Target, the DUF1902 domain-containing protein from Streptomyces: MAAEISMPVHVRVGEHEGHWGDLTVPVTDGTVSEQDVRRHLVAFLRECAAQLEAELTEEVPDAAAHG
Starting binder, a nanobody numbered sequentially along its chain: DVQLVESGGGVVQPGGSLRLSCVASGYSSSLLRMGWYRQAPGKEREKVAHINMFGSTKYADSAKGRFTISRDESKNTVYLQMNSLRPEDTAAYYCRARILLSGESYWGQGTLVTVSS

The predicted pose of the binder on its target:
């Protein structure tokens, strides 16, 4: 399986809006299932939350890990 | 993968100014944080400044008041405006970027800044 569709995810918080990344979902028999979109979106959002939380921790001077 | 290309280094007199640039490419997710580090000969690499995807900035004490980090509209280029340069600012300056989705960090090849008369 190699076919995929890429959908931009834009997030708005107050007056700030940003492109957080693209949601890549497999295409099966020329279609994209709603279940696959939802599954990938959940994973995307969970990863964003984890990284935003890690960013808060790295705001502490010189305690941040290098990646 | 992500590639970072620094530019703008050079030789400058004490009290002078330089503007470093770092252009990122090859990323598939927003750059959560971009920043500058420097390493002088015989010293450990140290953070100079960073800016996150929301525009929040942080500076090392040695940079405060003299250096300004900023980011262009496309969010793929970060700048370091260095004013009032001193000989102790002489170092290789490295760009670092951290992507949102994987949390991975990438480093540039560095650009050399020499402050001497």
């Amino acid at each position: 399986m190699a076919a995929e569709i890429s959908m931009p995810v834009h997030v708005r918080v107050g007056e700030h809006e940003g492109h957080w990344g693209d949601l890549t979902v497999p295409v099966t028999d020329g279609t994209v299932s709603e279940q696959d979109v939802r599954r990938h979106l959940v994973a995307f959002l969970r990863e964003c939350a984890a990284q935003l939380e890690a960013e808060l921790t790295e705001e502490v001077p010189d305690a941040a890990a290098h990646g | 993968d992500v590639q970072l290309v620094e530019s703008g280094g050079g030789v400058v007199q004490p009290g002078g100014s330089l503007r470093l640039s770092c252009v990122a490419s090859g990323y598939s997710s927003s750059l959560l944080r971009m920043g500058w580090y420097r390493q002088a000969p015989g010293k450990e690499r140290e953070k100079v400044a960073h800016i996150n995807m929301f525009g929040s900035t942080k500076y090392a004490d040695s940079a405060k008041g003299r250096f300004t980090i900023s980011r262009d509209e496309s969010k793929n280029t970060v700048y370091l405006q260095m004013n009032s340069l001193r000989p102790e600012d002489t170092a290789a300056y490295y760009c670092r970027a951290r992507i949102l989705l994987s949390g991975e960090s990438y480093w540039g090849q560095g650009t050399l800044v020499t402050v001497s008369s």

Every structure and every binding effect described here is computed, not measured; the results are plausible, but they remain predictions.

## R98, L101 and G103

In the event of R98→L, L101→M and G103→R together, affinity for the target will probably stay about where it is, so the template, meaning the best design so far, remains the starting nanobody. All three residues sit in CDR3. R98 pairs with the target's E55 and hydrogen-bonds to Q51; L98 gives that up and rests on V60 instead. M101 keeps L101's packing against F44 and E47, adds C48, and makes a backbone hydrogen bond to Q51. R103 forms a salt bridge with E47, which G103 hardly reaches. The likely reading is a trade, with one charge pair lost and another gained.

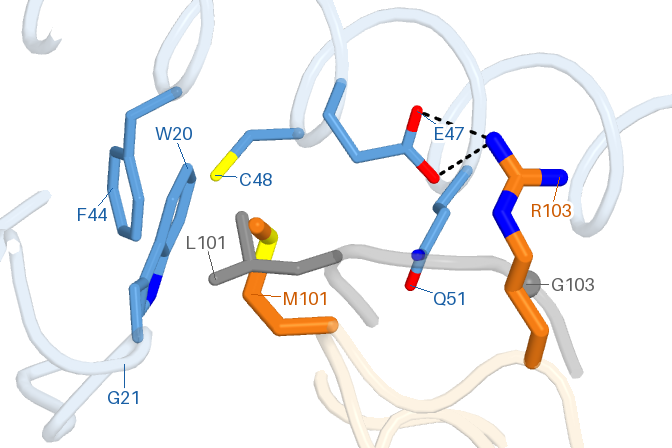
Close-up of L101→M and G103→R, with the old side chains in gray, the new ones in orange and target residues, including F44, E47 and Q51, in blue. Each close-up shows one of several predicted models, with close polar atoms joined by dashes; the discussion ignores those that don't recur across predictions.

## N52

Against the template, N52→Y is predicted to leave an essentially unchanged binder, and the template stays as it is. N52 belongs to CDR2 and only grazes the target's E55. The model does not place the variant reliably, so the contacts cannot show what the larger, aromatic tyrosine does there.

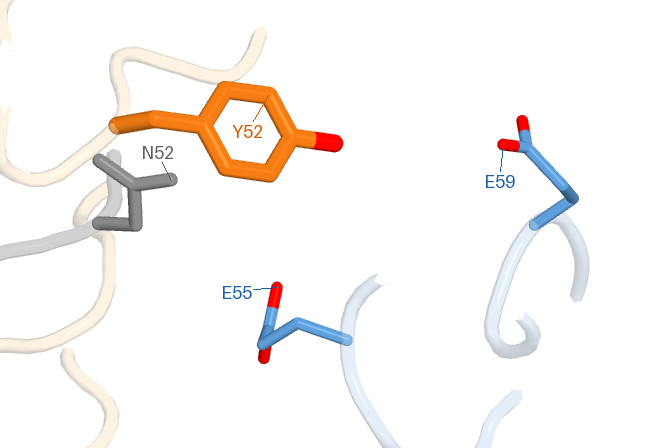
Close-up of N52→Y, with the target's E55 and E59.

## F54 and S102

Consider F54→K with S102→D, a pair that tends to worsen binding in the predictions; the template is kept. F54, in CDR2, packs against the target's L52, while S102, in CDR3, lies at the fringe of E47 and Q51. No dependable placement emerges for the variant. A plausible reason is that lysine swaps a greasy ring for a charge beside a greasy leucine, and aspartate brings negative charge towards E47. The two effects cannot be separated here.

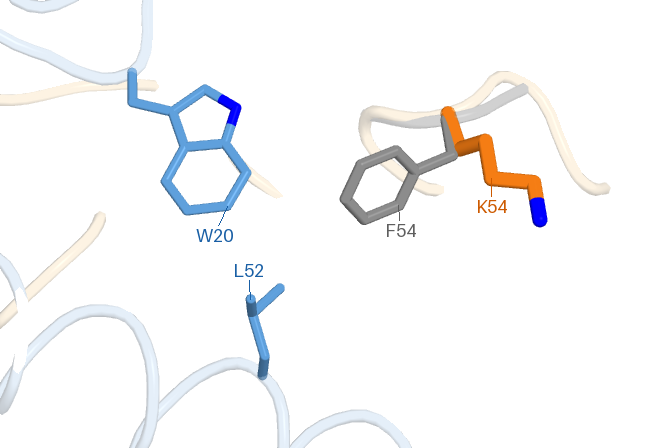
Close-up of F54→K, the variant laid onto the earlier design's pose, with the target's W20 and L52.

## L32, R33 and R98

In our computational screen, L32→I, R33→K and R98→K together are predicted to weaken binding, and the template does not change. In CDR1, L32 packs on the target's Q51 and E55, and R33 forms salt bridges with E55 and E58. In CDR3, R98 also pairs with E55. Both lysines keep the positive charge, so charge alone does not account for the result. The model's placement of this variant is too uncertain to say which substitution matters.

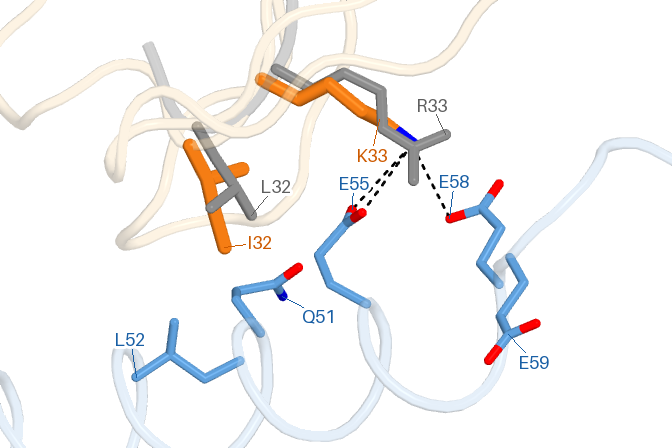
Close-up of R33→K and L32→I, with the target's Q51, L52, E55 and E58.

## F54 and L101

F54→S with L101→G is expected to weaken binding, leaving the template in place. F54 covers the target's L52, and L101 packs on F44 and E47. Serine is small and polar, and glycine has no side chain at all, so the probable cost is lost greasy surface at one or both positions. The variant has no trustworthy pose to confirm this.

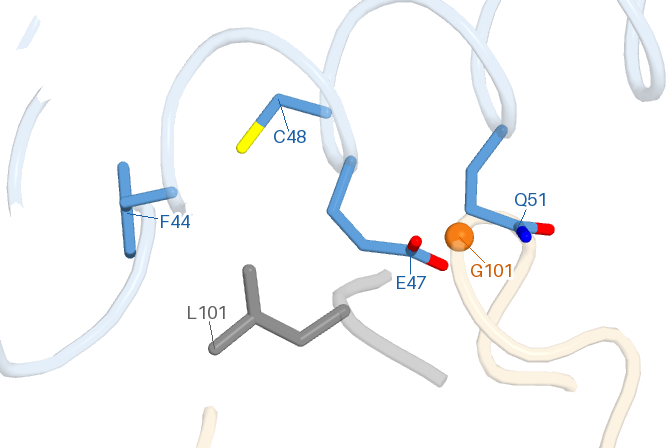
Close-up of L101→G, the variant laid onto the earlier design's pose, with the target's F44, E47, C48 and Q51.

## R33 and G103

In the event of R33→F and G103→D, affinity will probably stay put, and the template carries on unaltered. F33 loses R33's salt bridges but still packs against the target's E55 and E58. D103 hydrogen-bonds to Q51, yet brings its negative charge close to that of E47. Elsewhere, L32 now reaches L52 and the binder's H50 hydrogen-bonds to E55, while S29 drops its bond to the backbone of W20. These gains may offset the lost charge pairing.

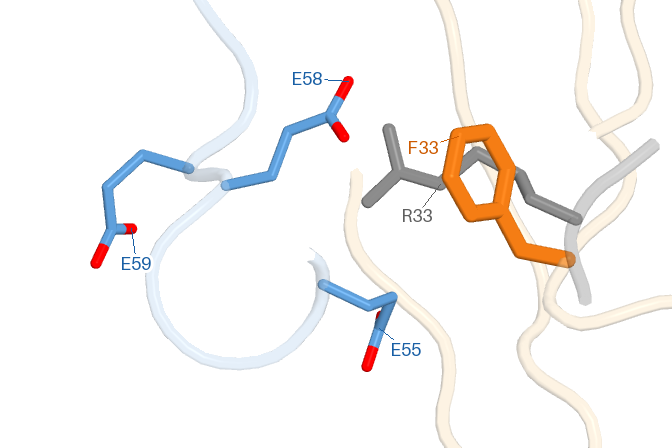
Close-up of R33→F, with the target's E55, E58 and E59.

## S28 and F54

Against the template, S28→R with F54→E is predicted to leave a poorer binder, so neither substitution is kept. S28, in CDR1, brushes the target's G21 and D22, and F54 packs on L52. Glutamate puts a charge where an aromatic ring meets a greasy side chain, which is a likely source of trouble. The arginine's share stays unknown, since the modelled pose is not dependable.

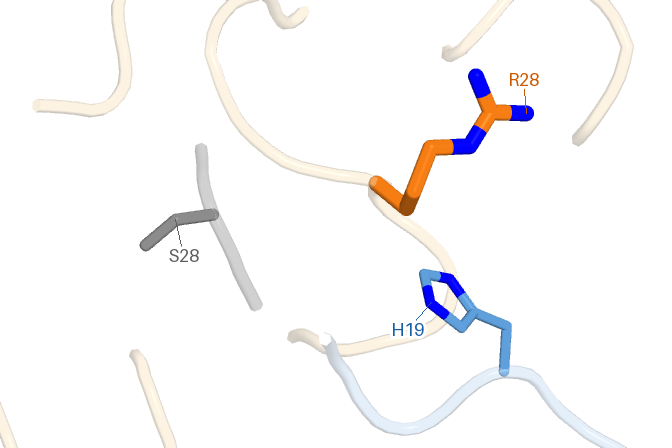
Close-up of S28→R, the variant laid onto the earlier design's pose, with the target's H19.

## S30, L31 and L32

Consider S30→N, L31→P and L32→Y, a CDR1 trio that tends to improve binding in the predictions; all three go into the template. Y32 packs on the target's W20, L52 and E55 and hydrogen-bonds to E55, where L32 had only packed on Q51 and E55. N30 keeps a backbone-to-backbone hydrogen bond, now with H19, and P31 just grazes H19. The whole pose shifts: Y27 reaches P8 and S28 bonds to H19, while F54 leaves L52. Tyrosine's mix of ring and hydroxyl plausibly helps, but the three changes arrive together.

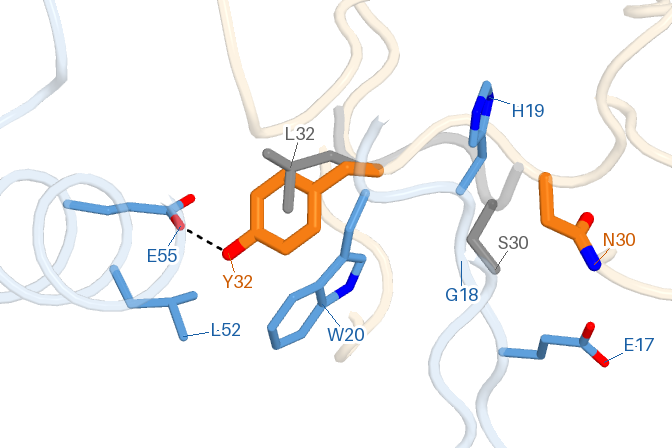
Close-up of L32→Y and S30→N, the old binder laid onto the new pose, with the target's H19, W20, L52 and E55.

## F54 and L100

In our computational screen, F54→K with L100→I is predicted to weaken binding, so the template stands. In the shifted pose F54 packs on the target's V13, and L100, in CDR3, packs on W20, C48, Q51 and L52. Lysine's charge suits V13 poorly, which may be part of the cause. Isoleucine is as greasy as leucine but shaped differently, and without a reliable pose its effect stays open.

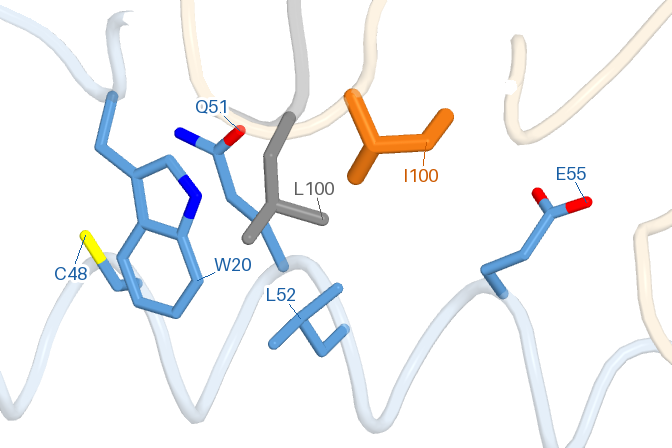
Close-up of L100→I, with the target's W20, C48, Q51 and L52.

## Y32

Y32→I is expected to weaken binding, and the template keeps its tyrosine. This variant tests the position alone. Y32 packs on the target's W20, L52 and E55 and hydrogen-bonds to E55. Isoleucine is greasy but has neither an aromatic ring nor a hydroxyl, so the loss probably reflects one or both of those features. The variant's own pose is uncertain.

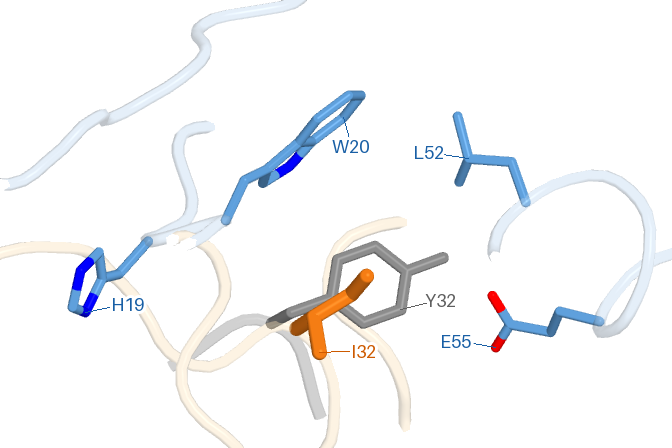
Close-up of Y32→I, the variant laid onto the earlier design's pose, with the target's W20, L52 and E55.

## N30 and L100

In the event of N30→S and L100→F, affinity for the target will probably decrease by a large margin, and the template is unchanged. N30 shares a backbone-to-backbone hydrogen bond with the target's H19, and L100 packs among W20, C48, Q51 and L52. Phenylalanine is bulkier than leucine and may not fit among so many neighbors. No settled pose supports that, and serine's part cannot be split off.

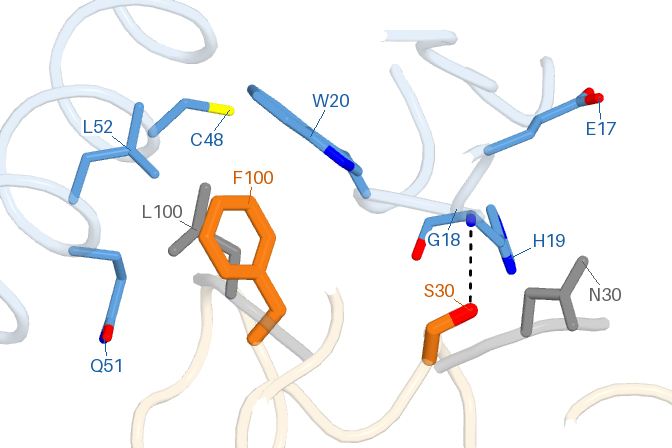
Close-up of L100→F and N30→S, with the target's H19, W20, C48 and L52.

## I99

Against the template, I99→A is predicted to leave a better binder, and A99 joins the template. I99, in CDR3, packs on the target's H19 and W20, and the smaller alanine still touches both. Next to it, L100 gains a backbone-to-backbone hydrogen bond with H19. As the only substitution, it earns the credit: less bulk here may let the loop settle more favorably.

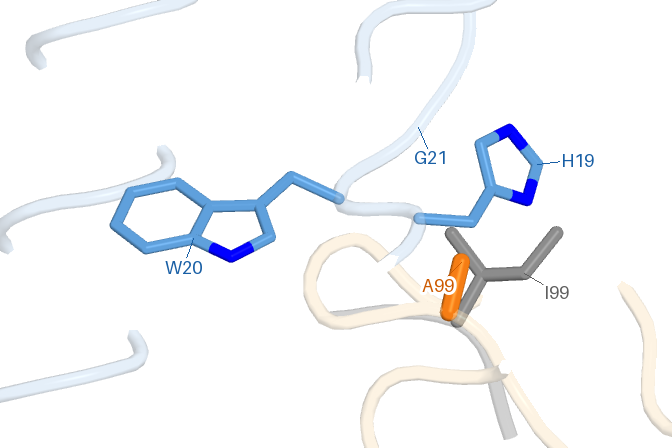
Close-up of I99→A, with the target's H19, W20 and G21.

## Y32 and N52

Consider Y32→M with N52→R, a pair that tends to worsen binding, and by a large predicted margin; the template holds. Both Y32 and N52 hydrogen-bond to the target's E55, and Y32 also packs on W20 and L52. Methionine is greasy but cannot replace tyrosine's ring or hydroxyl, which probably contributes. Arginine might be expected to suit E55, but the model offers no firm placement to show whether it does.

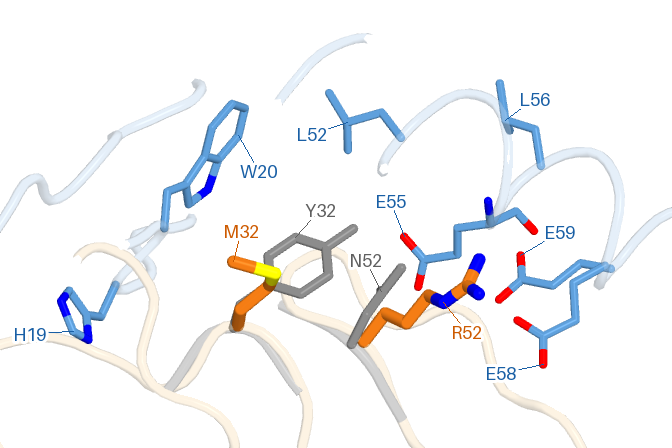
Close-up of Y32→M and N52→R, the variant laid onto the earlier design's pose, with the target's W20, L52, E55 and E58.

## S56 and G103

In our computational screen, S56→D with G103→R is predicted to strengthen binding, and both enter the template. R103 forms a salt bridge with the target's E47, where G103 makes no steady contact. Position 56, in CDR2, has none before or after. In CDR1, Y27 now packs on H19, and S29 packs on and hydrogen-bonds to H10. Opposite charges meeting at E47 offer the simplest explanation, though D56 is not tested separately.

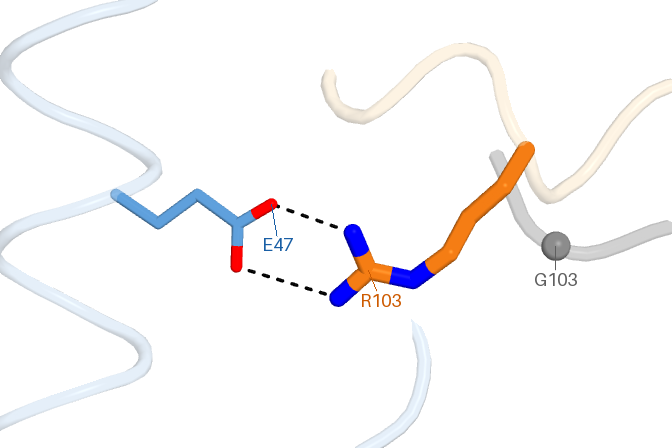
Close-up of G103→R, with the target's E47.

## N52 on its own

N52→G is expected to weaken binding severely, so N52 stays in the template. N52 touches the target's E55 only lightly, and G52 not at all. The pose also shifts: Y27 loses its packing on H19, and S28 and S29 lose their hydrogen bonds to H10. So small a direct contact does not explain so large an effect. Glycine's extra flexibility may disturb the loop, but that is a guess.

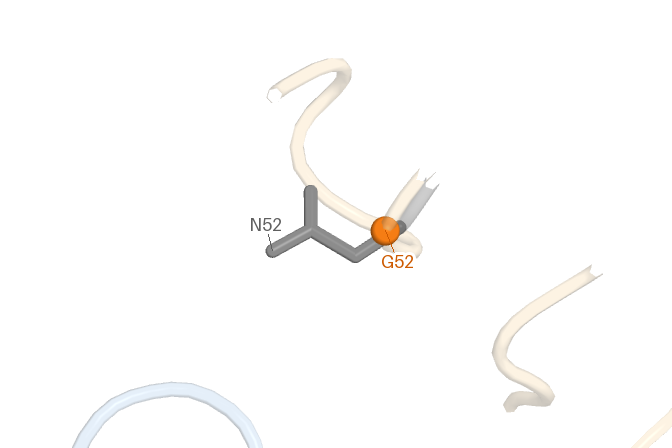
Close-up of N52→G, the old binder laid onto the new pose, with no target residue close enough to be drawn.

## N52 and L101

In the event of N52→R and L101→D, affinity will probably decrease sharply, and the template remains as before. R52 gains salt bridges with the target's E55, E58 and E59. D101 keeps its backbone-to-backbone hydrogen bond with W20 and its packing on F44, but loses E47 and C48. The pose moves again, and the CDR1 contacts with H10 disappear. Aspartate's charge is a poor match for a greasy spot near E47, a likely but unisolated cause; the new salt bridges evidently do not compensate.

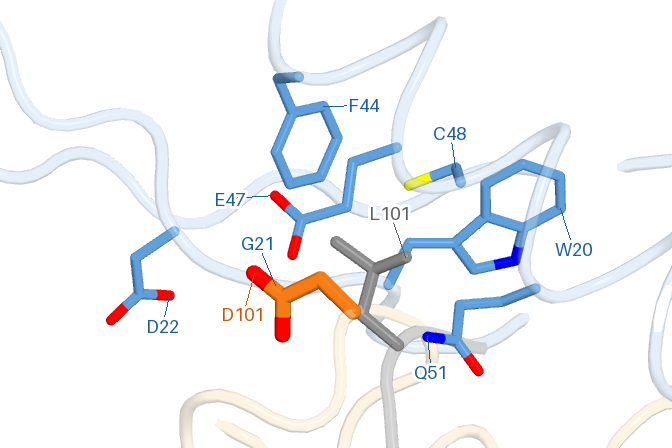
Close-up of L101→D, with the target's W20, F44, E47 and C48.

## S29 and N30

Against the template, S29→G with N30→K is predicted to leave a better binder, and both are carried forward. K30 forms a salt bridge with the target's E17 and packs on it, while keeping the backbone-to-backbone hydrogen bond with H19. G29 gives up most of S29's contact with H10. Y27 gains a hydrogen bond to H19, and M53 packs on G18. Lysine's charge opposite E17 probably outweighs what is lost at H10, though the pair is not separated.

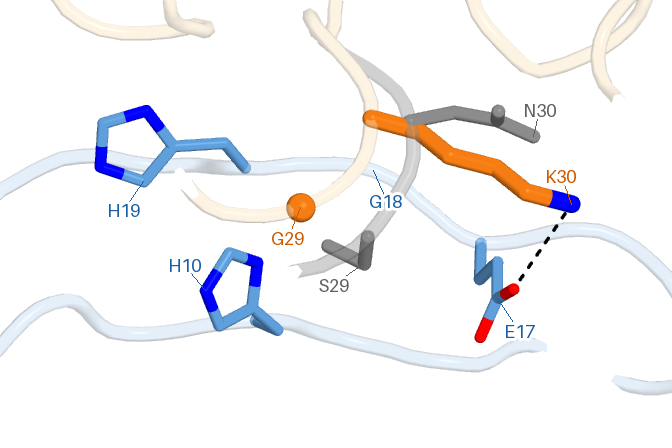
Close-up of N30→K and S29→G, with the target's H10, E17, G18 and H19.

## The best design and what this target wants

This last variant is the best design overall, predicted to bind far better than the starting nanobody: DVQLVESGGGVVQPGGSLRLSCVASGYSGKPYRMGWYRQAPGKEREKVAHINMFGDTKYADSAKGRFTISRDESKNTVYLQMNSLRPEDTAAYYCRARALLSRESYWGQGTLVTVSS

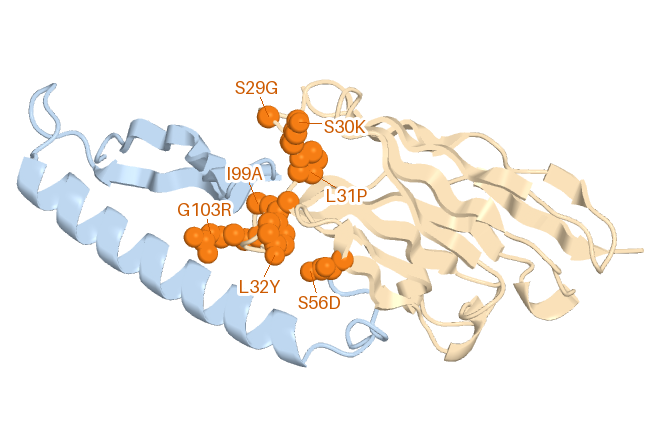
The whole final complex, target in pale blue and binder in pale orange, with the side chains that differ from the start as orange spheres.

The predictions favor a binder that combines a greasy center with well-placed positive charge. At the center, L100 packs on the target's W20, C48, Q51 and L52, and L101 on F44, E47, C48 and Q51. Leucine is the safest choice at both, although methionine at 101 is tolerated in one combination. F54 should stay aromatic: lysine, serine and glutamate all appear in weaker variants, though always with a partner.

Position 32 favors tyrosine, which both packs and hydrogen-bonds to E55; isoleucine alone is predicted to be worse. Position 99 favors small alanine. N52 is best left alone in the improved pose, where glycine alone is strongly unfavorable and arginine appears only in poor pairs.

Around that center, the target's acidic residues invite basic partners: K30 for E17, R103 for E47, and R33 for E55 and E58. The support is suggestive, since K30 and R103 arrive with other changes and phenylalanine at 33 is tolerated in one pair. Positive charge is no cure-all, as R52 shows. What to avoid is charge in the greasy center, extra bulk at 99 and, more tentatively, a reshaped side chain at 100.